Biochemist: The target is the allergen Tha p 1 from Thaumetopoea pityocampa: GETYSDKYDTIDVNEVLQSERLLKGYVECLLDKGRCTPDGKELKDTLPDALEHECSKCTEKQKSGADTVIRHLVNKRPELWKELAVKYDPENIYQERYKDRLESVKEH

The starting antibody Fv, numbered sequentially along each chain, is: VH: EVQLVQSGAEVKKPGSSVKVSCKASGYTFSNSLVSWVRQAPGQGLEWMGEILPGFGETYYAQKFQGRVTITADESTSTAYMELSSLRSEDTAVYYCARGQDSPRKGSYWGQGTLVTVSS VL: NFMLTQPHSVSESPGKTVTISCTRSSGSIGSSKVQWYQQRPGSAPTTVIYRHDERPSGVPDRFSGSIDSSSNSASLTISGLKTEDEADYYCQSYDSSSESQVFGGGTKLTVL

The predicted pose of the binder on its target:
């Protein structure tokens, strides 16, 4: 089916996740606590639709990137995961809907 | 090819200010960290501060807080570092560098800008 | 706030192996990634190791990095030393409490 724009698919998600500064910048953009880069704005604008539709319009690279980001935030940055969840899933709808997937990415 | 090209050497009097530029090319300027590091003659590397240009986030070493201002112009892909109230101890080579926190493959430092503060 | 301490100088013969240490004064060495920079006289620094143990493109595999939690330190190891390796070496890591980048004092490597 139709997909979101792939204009920013060349961005190295792992480089962002490994940089405290870059990660903070993107998270603050998503939380409306800071300015957004063009790619950050695109992410912010598409995130609610992607959550509602299980990333069905995501390119394969976007799906892979989302998986990488979720695994990192859940396991290594739970405080950031919580802040984002308050904004984008305030009624806990998506975390309940995707509960089994979220349990499968957790590390012990 | 990633390049960081800095402005030329400057000679300044004590009490004045200097503004060093760092023009970036070959990568996405808006979401890459630009750091400023100086090196006094015979001394080690000293971090001054850094900026995420597209996010507008700036960070300063406590030693330079109040004297240093780091800015960026996204339209020209250029970062700037301005140091005020210059003293002879500020004589150093000033470097800009990309991605110091999590550098990509390859080294991306500017060529350095010598600032001499004559007393 | 933490400091990164390096030996002032090290020396070794061509063909041998040298290790340069970088000891973190407080908090865990593993809590932030460690980078290593090489600076030859008169030149800008270049990155030889990032994120503890990864090499940028073009850096020979005789350069390696590691961390050791028991000594709370990072190490740069250079095997098969060449005269061209004679340079100053700096470690660097991020301090989240002060939101600052921290450099070690630098180590002068002499290849005799």
């Amino acid at each position: 089916g139709e997909t979101y724009s792939d204009k920013y698919d060349t961005i190295d998600v792992n480089e962002v996740l490994q940089s405290e500064r870059l990660l903070k910048g993107y998270v603050e953009c998503l939380l409306d606590k800071g300015r957004c880069t063009p790619d950050g704005k695109e992410l912010k604008d598409t995130l609610p639709d992607a959550l509602e539709h299980e990333c069905s319009k995501c390119t394969e690279k976007q799906k892979s990137g989302a998986d990488t980001v979720i695994r990192h935030l859940v396991n290594k940055r739970p405080e950031l995961w919580k802040e984002l969840a308050v904004k984008y899933d305030p009624e806990n709808i998506y975390q309940e809907r995707y509960k089994d997937r979220l349990e499968s990415v957790k590390e012990h | 090819e990633v390049q960081l090209v800095q402005s030329g050497a400057e000679v300044k009097k004590p009490g004045s200010s200097v503004k060093v530029s760092c023009k970036a090319s070959g990568y996405t300027f808006s979401n890459s960290l630009v750091s400023w590091v100086r090196q006094a003659p015979g001394q080690g590397l000293e971090w001054m501060g850094e900026i995420l240009p597209g996010f507008g986030e700036t960070y300063y070493a406590q030693k330079f807080q109040g004297r240093v201002t780091i800015t960026a112009d996204e339209s020209t892909s250029t970062a700037y570092m301005e140091l005020s109230s210059l003293r002879s101890e500020d004589t150093a080579v000033y470097y800009c560098a990309r991605g110091q926190d999590s550098p990509r493959k390859g080294s991306y430092w500017g060529q350095g800008t010598l600032v001499t503060v004559s007393s | 706030n933490f400091m990164l301490t390096q030996p002032h100088s090290v020396s070794e013969s061509p063909g041998k192996t040298v290790t340069i240490s970088c000891t973190r004064s407080s908090g865990s060495i593993g809590s932030s990634k460690v980078q290593w920079y090489q600076q030859r006289p008169g030149s800008a620094p270049t990155t030889v190791i990032y994120r503890h143990d990864e090499r940028p493109s073009g850096v020979p595999d005789r350069f390696s990095g590691s961390i050791d939690s028991s000594s709370n330190s990072a190490s740069l190891t250079i095997s098969g030393l060449k005269t061209e390796d004679e340079a100053d070496y700096y470690c660097q890591s991020y301090d989240s409490s002060s939101e600052s980048q921290v450099f070690g004092g630098g180590t002068k490597l002499t290849v005799l």

Structural biologist: Every structure and outcome here is predicted by computer, not measured in an experiment.

Biochemist: What happens with heavy N31R, heavy V34L and light E99D?

Structural biologist: That variant probably ranks below the start, which stays the running best. Heavy 31 trades a hydrogen bond to target Y26 for contact with target I11, while heavy 34 still has no lasting contact. The shorter light D99 pairs with target R21 instead of K24, and heavy L52 and light Y94 each lose an interaction with that arginine.

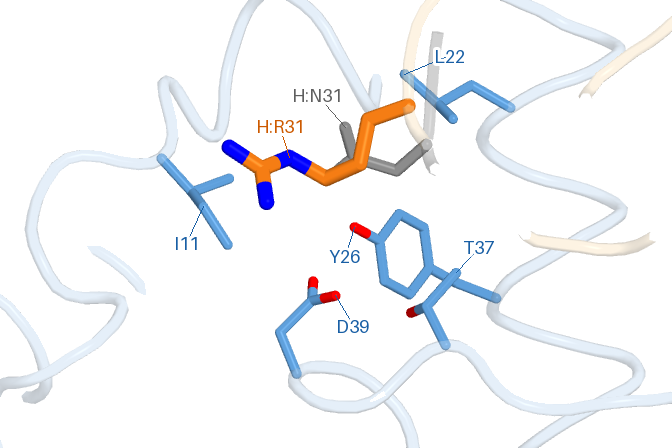
Heavy N31R, old side chain gray and new orange, with target residues including I11 and Y26 in blue. In every panel, a dashed line is a polar contact in that particular model; some don't hold up in repeat predictions, and the text doesn't count them.

Biochemist: And heavy Y59Q, heavy R104K and light K33Y?

Structural biologist: They rank far worse. Originally heavy Y59 rests against target R21, heavy R104 forms salt bridges with target D12 and E15, and light K33 grazes target Q18. The variant cannot be placed reliably, so its contacts offer no explanation.

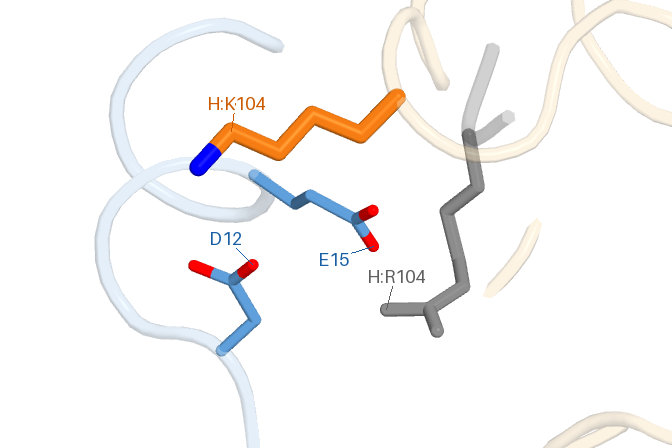
Heavy R104K with target D12 and E15.

Biochemist: What about heavy S102R, heavy R104N and light E99Q?

Structural biologist: The variant slightly underperforms in silico. Heavy R102 keeps the contact with target S19 and adds a salt bridge to target E15. However, neutral heavy N104 and light Q99 give up their predecessors' salt bridges, which may offset that gain.

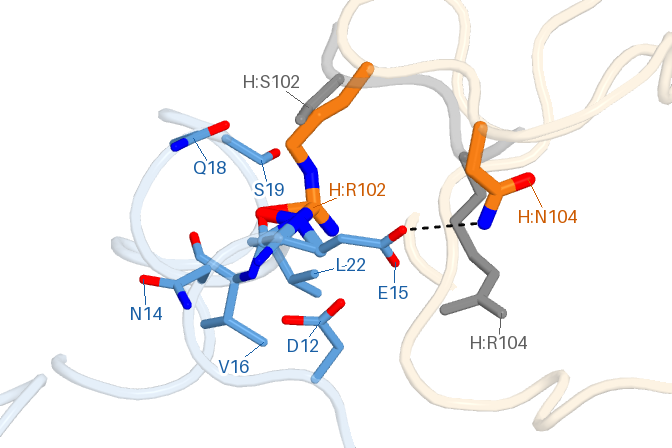
Heavy S102R and R104N with target residues including D12, E15, Q18 and S19.

Biochemist: How does heavy Q100G fare alone?

Structural biologist: It comes out slightly ahead in the prediction and becomes the running best. Neither residue at this CDR-H3 position steadily touches the target, and framework residue heavy E74 loses its salt bridge to target R35. The contacts don't explain the gain, though glycine may let the loop settle differently.

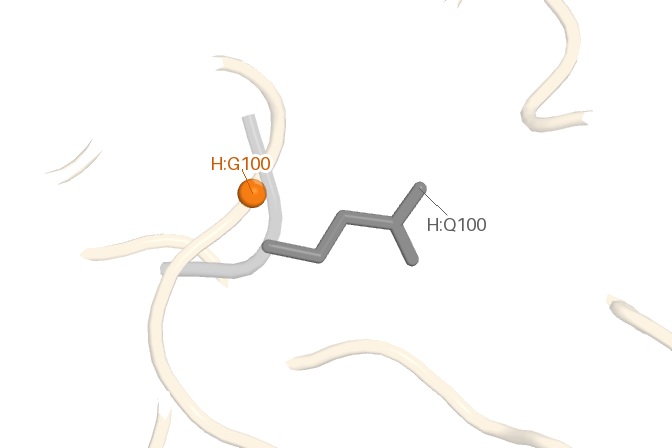
Heavy Q100G, with no target residue near enough to draw.

Biochemist: Suppose we add heavy N31S, heavy G99Y and light S32N?

Structural biologist: Predicted affinity is lower. Light N32 gains a hydrogen bond to target E20, but heavy 31 loses its bond to target Y26, and heavy Y99 finds no steady partner. Heavy L52 also comes away from target L22. No single replacement can be blamed.

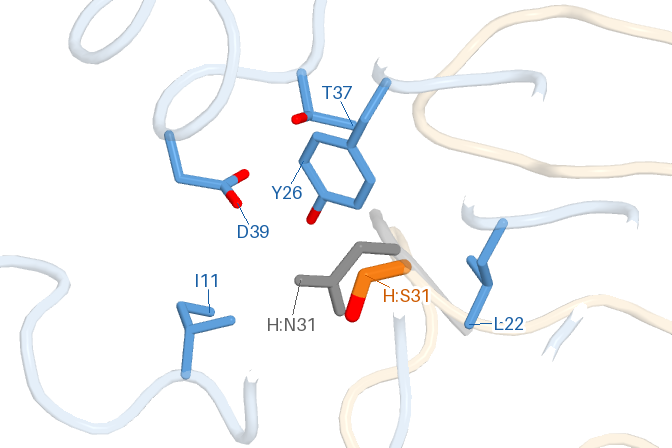
Heavy N31S with target residues including L22 and Y26.

Biochemist: What do heavy E57K, heavy R104T and light K33P do?

Structural biologist: They outperform the running best in silico, and all three carry forward. In CDR-H2, heavy E57 sits near another acid, target E28, and lysine turns that repulsion into a salt bridge. Heavy T104 still touches target E15 but lacks the arginine's salt bridges, and light 33 only brushes target Q18 either way. The charge reversal is a plausible cause, but no variant isolates it.

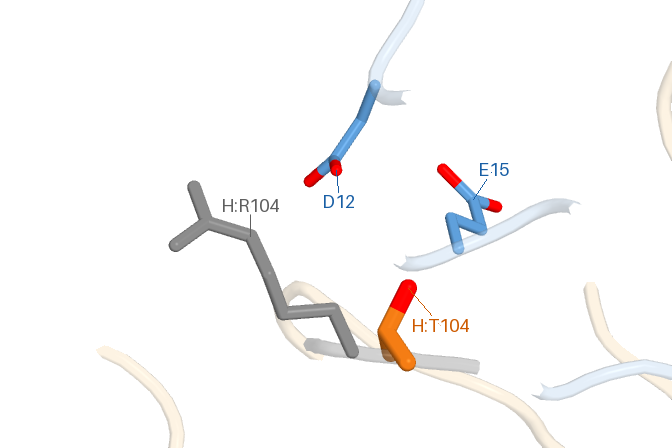
Heavy R104T with target D12 and E15.

Biochemist: And heavy F55S by itself?

Structural biologist: It ranks far lower. The phenylalanine in CDR-H2 lies against target G25, Y26 and T37, where the glycine's lack of a side chain presumably leaves room for a ring on the helix. Serine contacts target R35 instead, and the hydrogen bonds from heavy N31 to target Y26 and light Y94 to target R21 disappear. I infer that the ring anchors the surrounding interface.

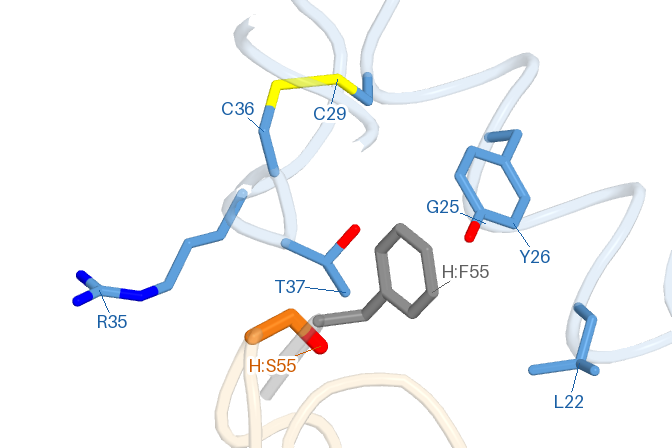
Heavy F55S with target residues including G25, Y26, R35 and T37.

Biochemist: How about heavy P53Q, G54D and D101W?

Structural biologist: That variant falls far behind in the prediction. In the running best, heavy P53 and G54 skim target R35, while heavy D101 hydrogen-bonds to target S19 and the backbone of target E20 and R21. Replacing proline and glycine could reshape CDR-H2, but no dependable arrangement of the complex emerges to check that.

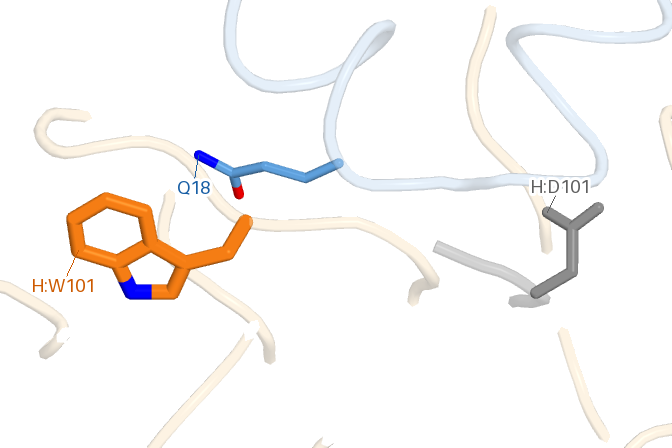
Heavy D101W with target Q18, the old binder laid onto the new pose.

Biochemist: What comes of heavy N31S, heavy T104E and light H52N?

Structural biologist: They probably rank worse, so none is kept. Heavy 31 moves its hydrogen bond from target Y26 to D39, and light 52 remains without a steady contact. Heavy 104 leaves target E15, perhaps because the two glutamates repel. Heavy K105 picks up that target acid, but heavy D101 loses hydrogen bonds to target S19 and R21.

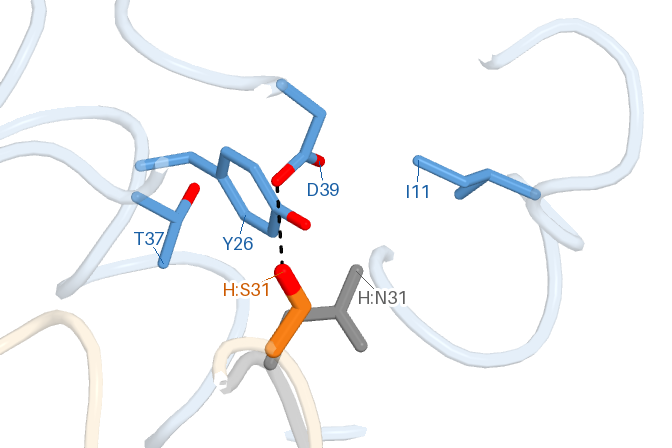
Heavy N31S with target residues including Y26 and D39.

Biochemist: And heavy N31S, G99Y and D101L together?

Structural biologist: This variant ranks slightly higher and is the new running best. Heavy S31 bonds to target D39 in place of Y26, and heavy Y99 has no lasting contact. Heavy L101 exchanges the aspartate's hydrogen bonds for packing against target Q18 and S19, while light E99 regains its salt bridge to target K24. Heavy N31S and G99Y also appear in an earlier, lower-ranked variant, so their value may depend on what accompanies them.

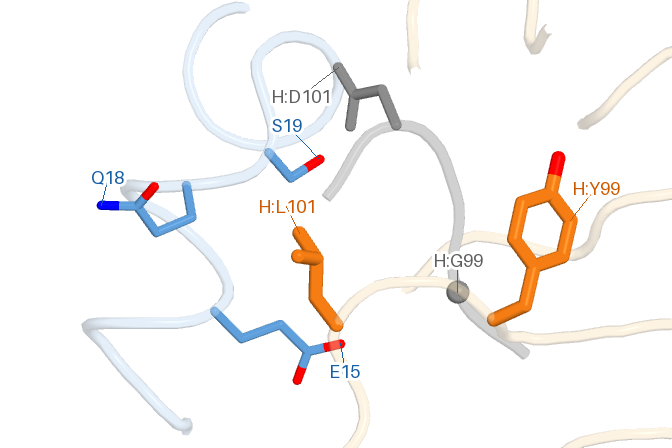
Heavy D101L and G99Y with target E15, Q18 and S19, the old binder laid onto the new pose.

Biochemist: What about heavy S30L, P53E and R98H?

Structural biologist: The variant underperforms in silico. Heavy L30 reaches target Y8 and D39, but heavy 53 loses its marginal contact with target R35, and heavy S31 its bond to target D39. Heavy R98's salt bridge to target E15 also goes, as expected for a shorter, mostly neutral histidine. The added packing seems not to repay the polar losses.

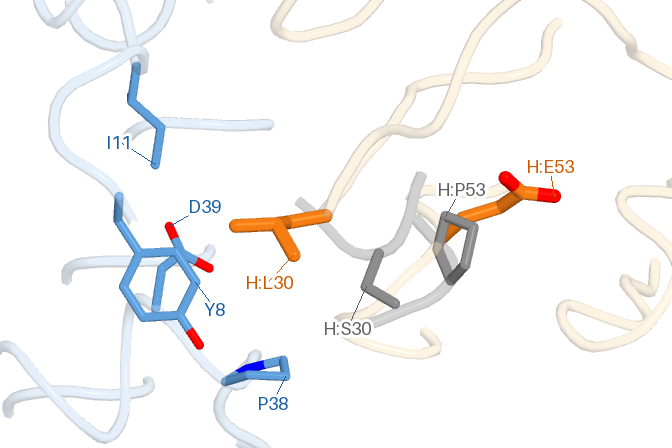
Heavy S30L and P53E with target Y8, I11, P38 and D39.

Biochemist: How do heavy S31Y, heavy F55Y and light P33K compare?

Structural biologist: They rank far worse. They alter the serine bonded to target D39, the ring on target G25 and Y26, and a marginal neighbor of target Q18. The resulting complex is too uncertain to read contacts from.

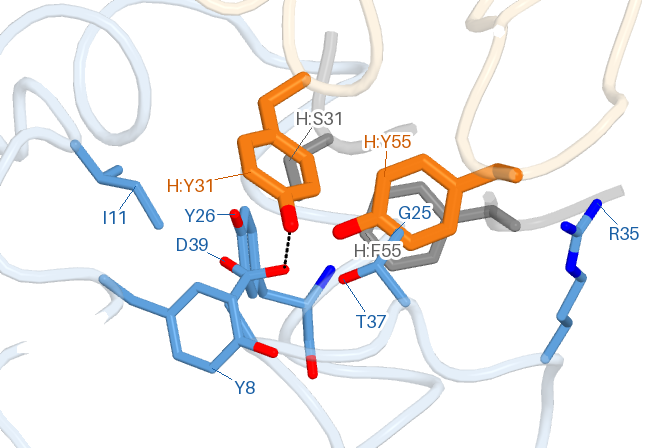
Heavy F55Y and S31Y with target residues including G25, Y26, T37 and D39.

Biochemist: And heavy S31Y without the other two?

Structural biologist: Its predicted affinity is far lower. Tyrosine presses against target T37 and D39 without the serine's hydrogen bond, and light E99 loses its salt bridge to target K24. A bulky ring in this part of CDR-H1 may shift the whole Fv. It could also account for the previous result, leaving heavy F55Y unresolved.

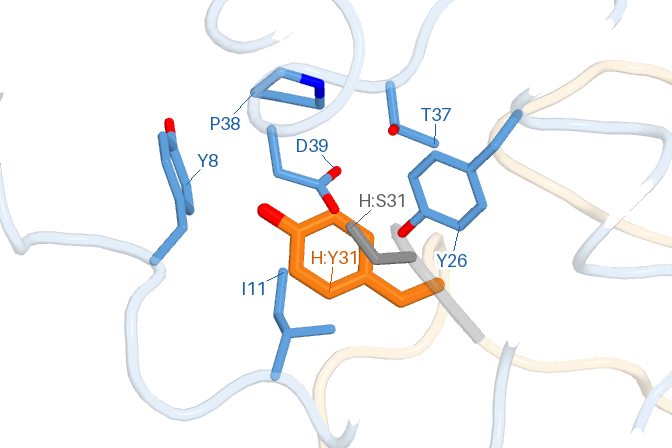
Heavy S31Y with target residues including T37 and D39.

Biochemist: What does heavy Y59D do?

Structural biologist: It comes out far behind in the prediction. Aspartate keeps contact with target R21 and even adds a salt bridge, so the contacts alone don't explain the drop. Perhaps that arginine, already paired with heavy E50, is better served by a broad aromatic face than by another acid that must shed water.

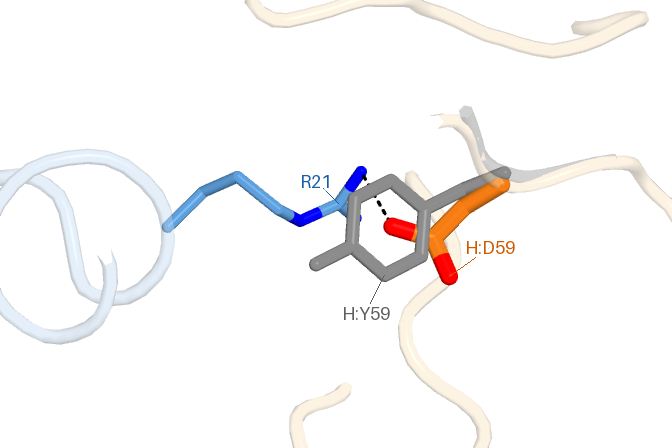
Heavy Y59D with target R21.

Biochemist: Which design is best overall?

Structural biologist: The one carrying heavy N31S, E57K, G99Y, Q100G, D101L and R104T, plus light K33P. It ranks far better than the start, with a moderately confident predicted interface. Its sequence is: VH: EVQLVQSGAEVKKPGSSVKVSCKASGYTFSSSLVSWVRQAPGQGLEWMGEILPGFGKTYYAQKFQGRVTITADESTSTAYMELSSLRSEDTAVYYCARYGLSPTKGSYWGQGTLVTVSS VL: NFMLTQPHSVSESPGKTVTISCTRSSGSIGSSPVQWYQQRPGSAPTTVIYRHDERPSGVPDRFSGSIDSSSNSASLTISGLKTEDEADYYCQSYDSSSESQVFGGGTKLTVL

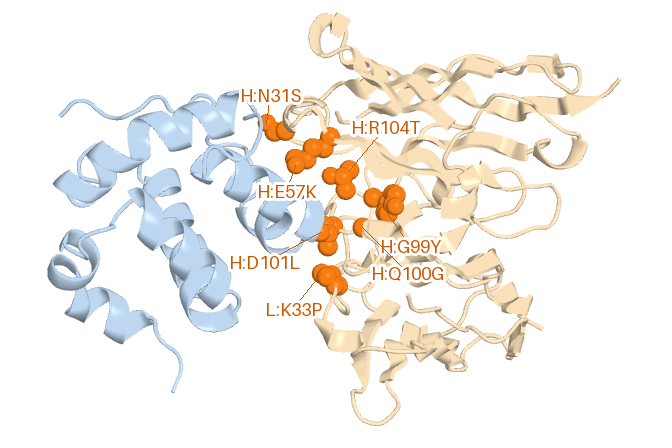
The whole final complex, target pale blue and binder pale orange, with side chains that differ from the start as orange spheres.

Biochemist: So what does this target want from a binder?

Structural biologist: The predictions favor phenylalanine at heavy 55 against target G25, Y26 and T37, and tyrosine at heavy 59 against target R21. Acidic heavy E50, hydrophobic heavy L52 and aromatic light Y94 surround the same arginine. Complementary charges lie around that core: heavy K57 with target E28, heavy R98 with target E15, heavy E74 with target R35, and light E99 with target K24.

Glycine at heavy 100 is slightly favored. Lysine at heavy 57, a small hydrogen-bonding residue at heavy 31 and leucine at heavy 101 earn their places only in combinations. The predictions argue most clearly against replacing the ring at heavy 55 with serine or the one at heavy 59 with aspartate, and against putting a bulky tyrosine at heavy 31.